Substitutions in a minibinder against YPT35

The target is the endosomal/vacuolar adapter protein YPT35 from Saccharomycetales.

Target sequence: MPITDPNHTHTNQNISQLEILAPVPITLNDNVSDGQDIFSDSSNPVWCISCYIGEPTIIQGANGGKYALWTIEFETTRRTKFKIRKRFNDFIELRGKLLKYQRETVIPELPPKTMIFQDRFNVTFLQKRRKALEYWISSVVLNPVLGGKEEVKRFVLDGWNP

Starting minibinder: MSVEEIEKKIVEFFRKAAKSKLKLRIIIYEYKSGGYLMVLSLIDKNEKIVEEEKLNLTEEEKEQALEILYEILLGPTSPGEGVEVELFFEELKN

Co-folded model of the target and the binder:
Amino acid sequence: MPITDPNHTHTNQNISQLEILAPVPITLNDNVSDGQDIFSDSSNPVWCISCYIGEPTIIQGANGGKYALWTIEFETTRRTKFKIRKRFNDFIELRGKLLKYQRETVIPELPPKTMIFQDRFNVTFLQKRRKALEYWISSVVLNPVLGGKEEVKRFVLDGWNP
Amino acid sequence: MSVEEIEKKIVEFFRKAAKSKLKLRIIIYEYKSGGYLMVLSLIDKNEKIVEEEKLNLTEEEKEQALEILYEILLGPTSPGEGVEVELFFEELKN
């Protein structure tokens, strides 16, 4: 009985039972001791409580090429919401940097690259990719092993995409 | 401009956004010739700019600004709770 992952099924009546929507807020701030969640951790605490990717913006590049620019919205534990923009290659680059942690946690797969002759701007393709990228980045930033890593912080705040 | 001046301006805008429940938009433009322009805008519910500051930054100063934003957005402390932020990067044709 492989109940694989109903968390992302909408038929679950039960969208409210998704693991993303059932965060462990008690874990983030249980007992709210000042020394526990601020300066006692070795690097960076979990900062994200949710993340979404909206419709892509299609950019006509200077060399005539087109690419999708994905807007990612995060909500932080401080209730700040912020948006950044990334290309698919930025996700590939981040995943490559995270592979060194694969002994500590699972690093999810990204959707496959498209070949140059495929129609990567088809509406159905873009919607499928949006969902896959949203799942992927959520799995990274909400994972307590990965979300506070320096590589993730650079991805989130280094918005420059050549 | 010094790191302290950059931090003071960013923190000031975060505090104003939180106090007045305004959206904070930060757009970093890269000049074609090199260098950066950081535009801090407080935006009301009607998408009108209420207050705006423009800072010309070297590459080093831009990296310092990003470090400050990293501490504010992803760190354990914040100058203001619940701020809506947009952080975008654009190329500026000059």

Every structure and outcome described here is a computed prediction, not a measurement.

1. Val85Ile/Leu87Met alters the binder's fourth strand, where Val85 rests against target Thr80 and Phe82 and pairs with the backbone of Lys81 and Lys83. Binder Leu87 also shares a backbone hydrogen bond with that Lys83. Predicted affinity is essentially unchanged, so the starting design remains the current lead. Both new residues keep these contacts, probably because strand pairing relies on main-chain atoms that conservative substitutions leave in place.

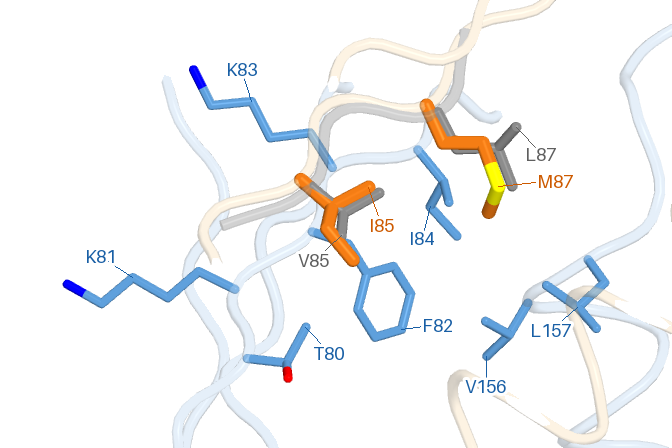
Val85Ile/Leu87Met near target Thr80 to Ile84, Val156 and Leu157, with old side chains gray, new ones orange and target residues blue. The close-ups each come from a single predicted structure, whose polar contacts are dashed; the text counts only contacts that most of the models share.

2. Glu86Asp shortens a side chain on the same strand that lies against target Lys83 and forms a salt bridge with it. The mutant is favored by the calculation and becomes the current lead. Asp86 only grazes the lysine, and the binder shifts, bringing its Glu84 near the like charge of target Glu73. These contacts do not explain the gain, but the salt bridge appears dispensable.

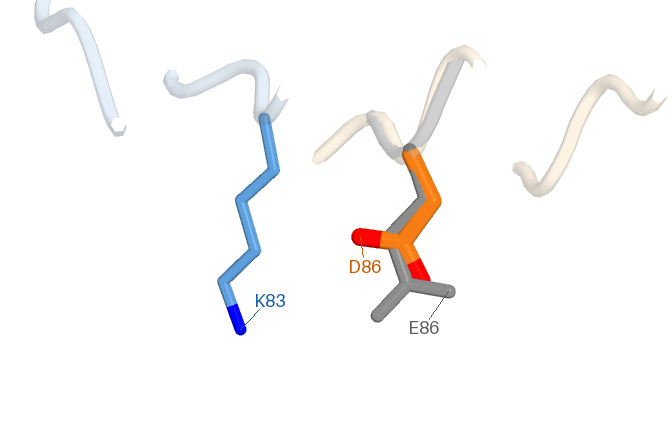
Glu86Asp beside target Lys83, with the old binder superimposed on the new pose.

3. Thr77Ser removes a methyl group from a binder loop residue in faint contact with target Thr27 and Arg78. The calculation has no clear preference between mutant and current lead, and threonine stays. In a shifted pose, Ser77 brushes only Arg78, which suggests that the methyl contributes little.

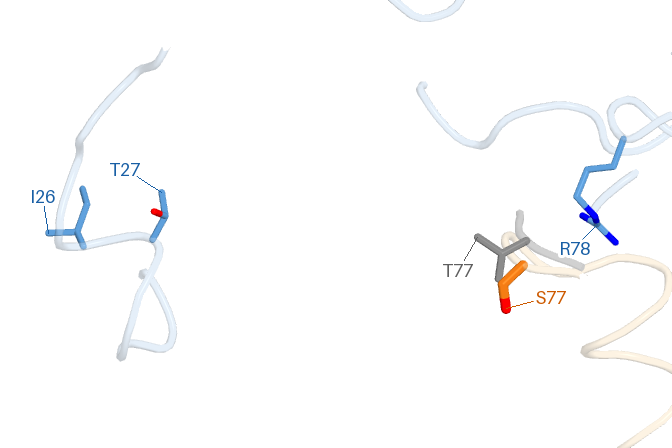
Thr77Ser with target Ile26, Thr27 and Arg78.

4. Glu71Thr replaces an acid in the binder's second helix that has no lasting contact with the target. Binding is expected to be about as strong as before, leaving the current lead in place. The pose moves, and Thr71 just reaches target Glu19, probably too lightly to matter.

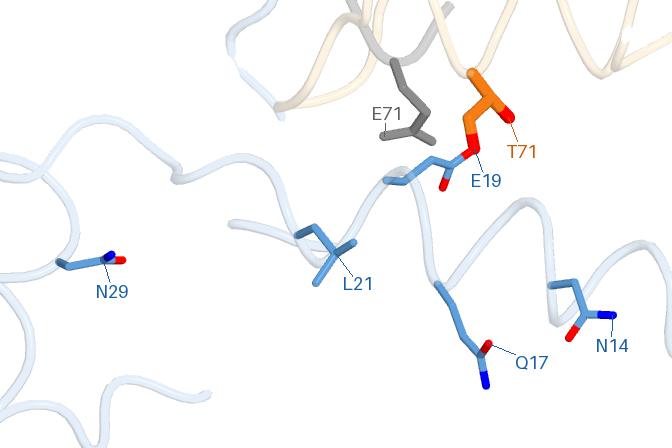
Glu71Thr with target Asn14, Gln17, Glu19, Leu21 and Asn29.

5. Ser78Glu puts a negative charge in the binder loop, where serine lies against target Arg78. Predicted affinity stays level, and the substitution is not kept. Despite their opposite charges, Glu78 hardly meets the arginine and forms no salt bridge. As the binder resettles, its Gly80 backbone gains a hydrogen bond to target Thr80 and its Glu84 leaves target Glu73, with no evident net benefit.

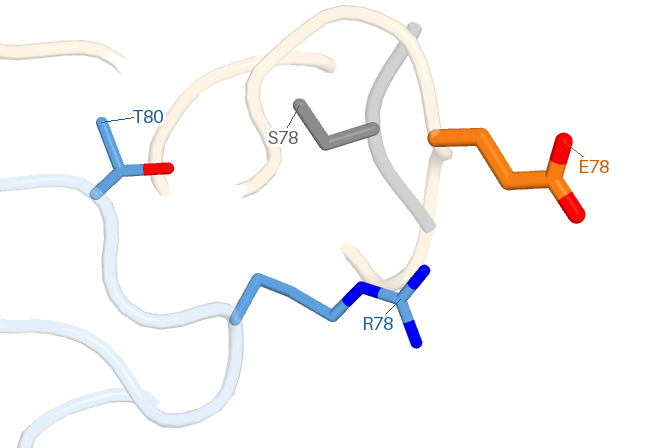
Ser78Glu near target Arg78 and Thr80.

6. Thr77Ser/Glu84Asn changes both the loop threonine that skims target Thr27 and Arg78 and the fourth-strand acid near target Glu73. The pair is neither favored nor disfavored by the calculation, so the current lead stands. Ser77 and Asn84 lightly touch target Arg78 and Lys81, respectively, and the shifted binder again bonds its Gly80 backbone to target Thr80. The repulsion removed by the neutral amide is probably weak, as is common between charges exposed to water.

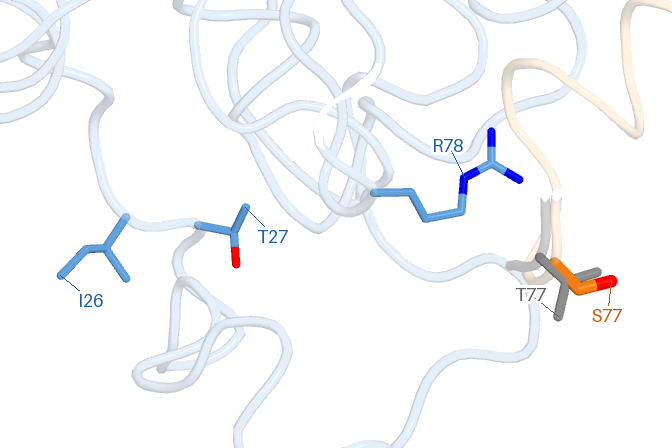
The Thr77Ser substitution of the pair, with target Ile26, Thr27 and Arg78.

7. Leu87Trp enlarges the fourth-strand residue whose backbone pairs with target Lys83. This mutant is expected to be a weaker binder than the current lead and is set aside. Trp87 keeps the pairing, presses against target Ile84 and Leu157, and hydrogen-bonds to the backbone of Val156 and Leu157. Binder Leu66 also reaches that leucine. In the altered pose, however, binder Glu67 loses its salt bridge to target Arg154, and binder Phe88 parts from target Lys83. The bulky indole may win its local contacts by displacing more useful ones elsewhere.

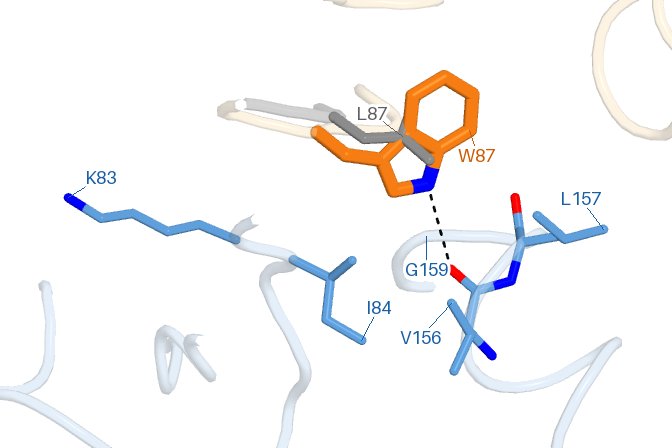
Leu87Trp among target Lys83, Ile84, Val156, Leu157 and Gly159.

8. Tyr70Leu replaces a second-helix aromatic ring that rests on target Lys153 and Leu157. Little changes in predicted affinity, and tyrosine is retained. Leu70 contacts the same residues, while a shift separates binder Glu84 from target Glu73. This patch seems to accept nonpolar bulk with or without a ring.

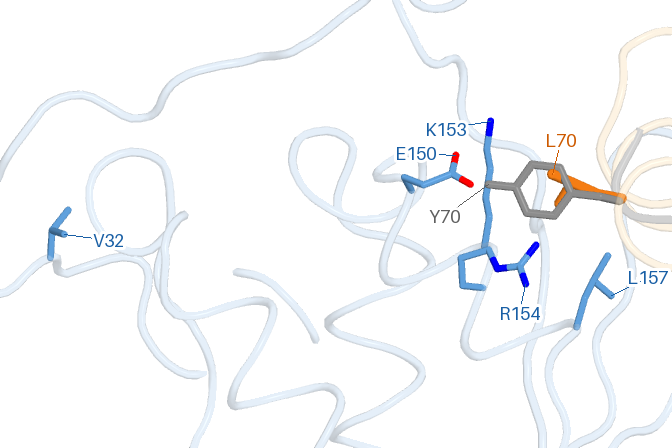
Tyr70Leu with target Val32, Glu150, Lys153, Arg154 and Leu157.

9. Glu7Thr lies in the binder's first helix, where the glutamate has no regular target partner. The calculation places the mutant alongside the current lead, which is kept. Thr7 finds no partner either. With a change of pose, binder Glu67 adds a salt bridge to target Lys153, apparently of little net value.

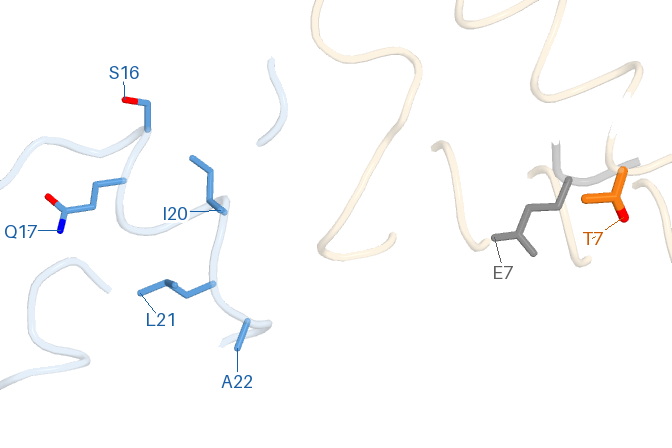
Glu7Thr with target Ser16, Gln17, Ile20, Leu21 and Ala22.

10. Glu7Phe/Glu71Gln removes an acid from each of the binder's first two helices, neither in steady contact with the target. The mutant is expected to be neither a stronger nor a weaker binder and is not carried forward. Although the pose shifts, neither new residue engages the target, which likely explains the tolerance.

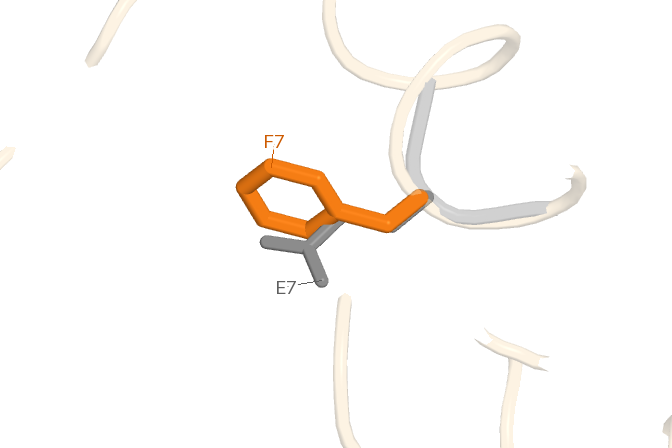
Glu7Phe with the old binder superimposed on the new pose and no target residue near enough to draw.

11. Glu67Met/Phe89Leu changes the second helix and the fourth strand. Binder Glu67 forms a salt bridge with target Arg154 near the like-charged Glu150, while binder Phe89 covers target Leu157, Asp158, Gly159 and Trp160. Predicted affinity is lower, so the current lead is unchanged. Met67 has no stable contact, and Leu89 loses Leu157 while keeping the rest; the shifted binder also gains the hydrogen bond from its Gly80 to target Thr80. The missing charge pair, the smaller nonpolar surface, or both could be responsible, since neither substitution is tested alone.

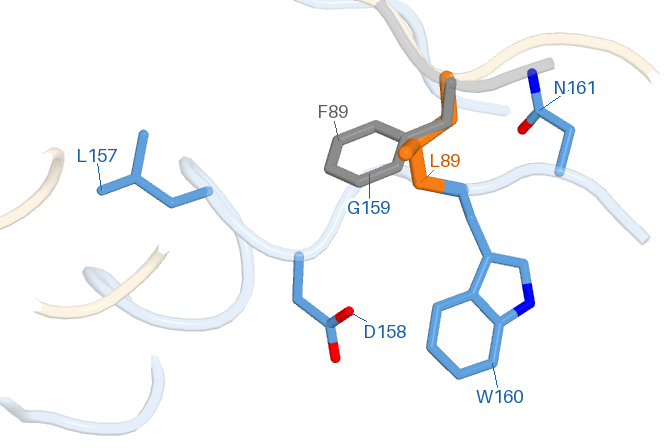
The Phe89Leu substitution of the pair, beside target Leu157 to Asn161.

12. Gly80Ala/Val83Gly alters the binder loop before the fourth strand, where Gly80 grazes target Thr80 and Val83 pairs with the backbone of target Lys81. The calculation favors this mutant, making it the current lead, with Glu86Asp retained. The Ala80 backbone hydrogen-bonds to target Thr80, Gly83 preserves the pairing, and a shift takes binder Glu84 away from target Glu73. The same contact changes bring no gain in mutant 5, so they are an incomplete explanation. Relocating the flexible glycine may let the loop fit with less strain, though neither substitution can be credited separately.

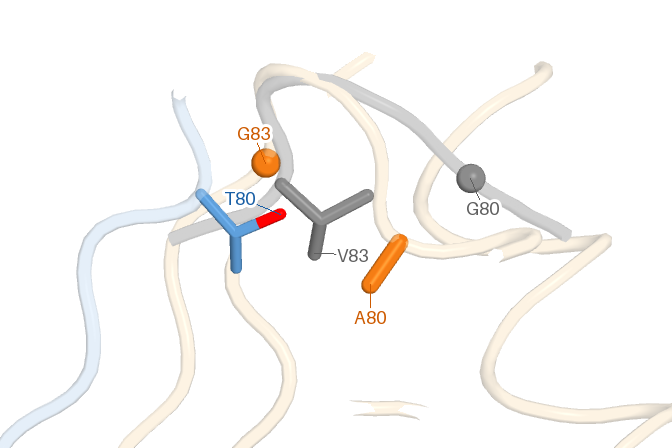
Gly80Ala/Val83Gly with target Thr80.

13. Val3Ile enlarges a first-helix residue that makes no persistent target contact. Predicted affinity roughly matches that of the current lead, and valine stays. The pose shifts, but Ile3 is likewise unengaged, so its extra carbon presumably has nothing to act on.

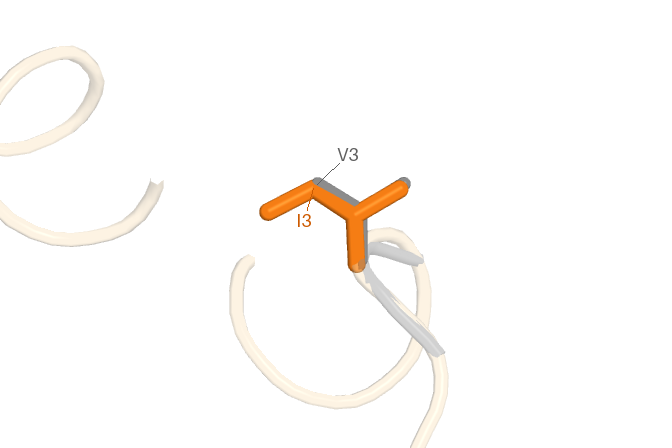
Val3Ile with the old binder overlaid on the new pose and no target residue within drawing distance.

14. Leu87Tyr replaces a fourth-strand leucine that now touches target Leu157 as well as pairing with target Lys83. The calculation finds little difference, and the current lead is retained. In an adjusted pose, Tyr87 keeps both contacts, reaches target Ile84 and hydrogen-bonds to the Leu157 backbone. The losses seen with tryptophan do not occur, suggesting that the smaller ring is easier to accommodate.

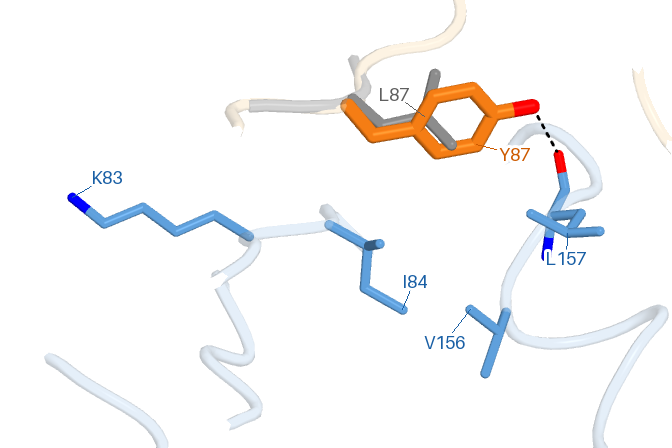
Leu87Tyr among target Lys83, Ile84, Val156 and Leu157.

15. Glu12Ser/Leu87Tyr changes a first-helix acid with no consistent target contact, together with the leucine that meets target Lys83 and Leu157. Expected binding is much the same, and neither substitution is adopted. Ser12 stays unengaged, Tyr87 repeats its contacts from mutant 14, and a shift moves binder Glu63 away from the like charge of target Asp158. That repulsion, too, appears to cost little.

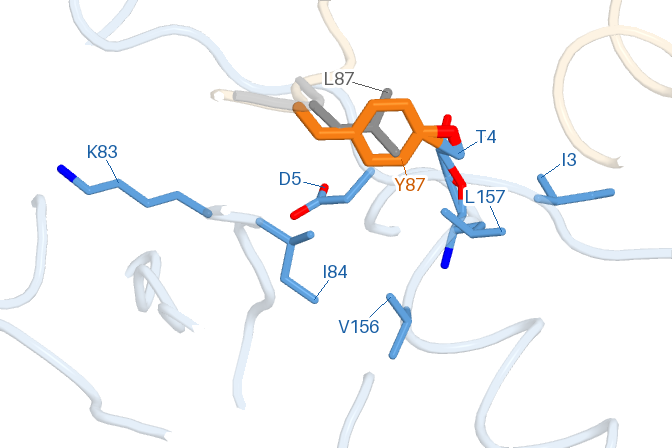
The Leu87Tyr substitution of the pair, with target Ile3 to Asp5, Lys83, Ile84, Val156 and Leu157.

The best design overall is mutant 12, which carries Gly80Ala/Val83Gly/Glu86Asp. The calculation favors it over the starting design by a large margin and models its interface with confidence.

Final minibinder: MSVEEIEKKIVEFFRKAAKSKLKLRIIIYEYKSGGYLMVLSLIDKNEKIVEEEKLNLTEEEKEQALEILYEILLGPTSPAEGGEVDLFFEELKN

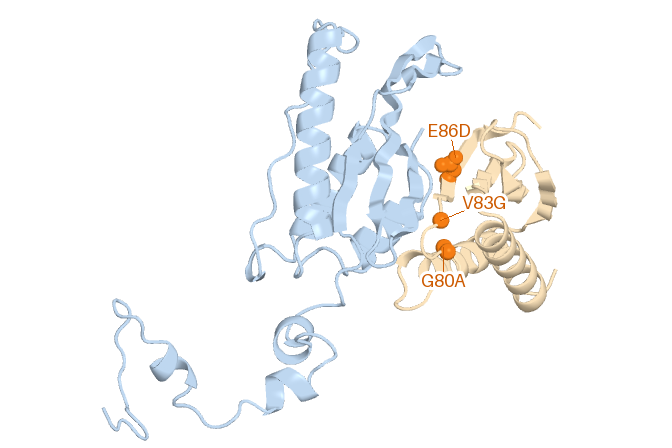
The whole final complex, with the target pale blue, the binder pale orange and the side chains that differ from the start as orange spheres.

For this target, the predictions favor a binder that pairs with the strand bearing Lys81 and Lys83, using the backbone of binder positions 83, 85 and 87. The binder's loop extends that grip, with Ala80 hydrogen-bonding to target Thr80, and Glu81 and Gly82 holding target Arg78 by a salt bridge and a backbone bond. Alanine at 80 together with glycine at 83 is preferred, as is aspartate over glutamate at 86.

Nonpolar side chains flank the pairing in the favored model. Binder Leu73, Leu74 and Val85 gather on target Phe82, with Leu74 also reaching target Trp47. Binder Leu66, Tyr70, Leu87 and Phe89 surround target Leu157, and binder Phe88 lies along target Lys83 to Arg85. Leucine is tolerated at 70, tyrosine at 87, and isoleucine at 85 together with methionine at 87. Acids meet the target's basic residues: binder Glu63 and Glu67 pair with Arg154, Glu67 also with Lys153, and binder Glu90 with Arg85.

The predictions argue against tryptophan at 87, and against giving up the acid at 67 and the aromatic ring at 89 together. They show no reward for the substitutions tried at the outlying positions 3, 7, 12 and 71, or for simply adding contacts.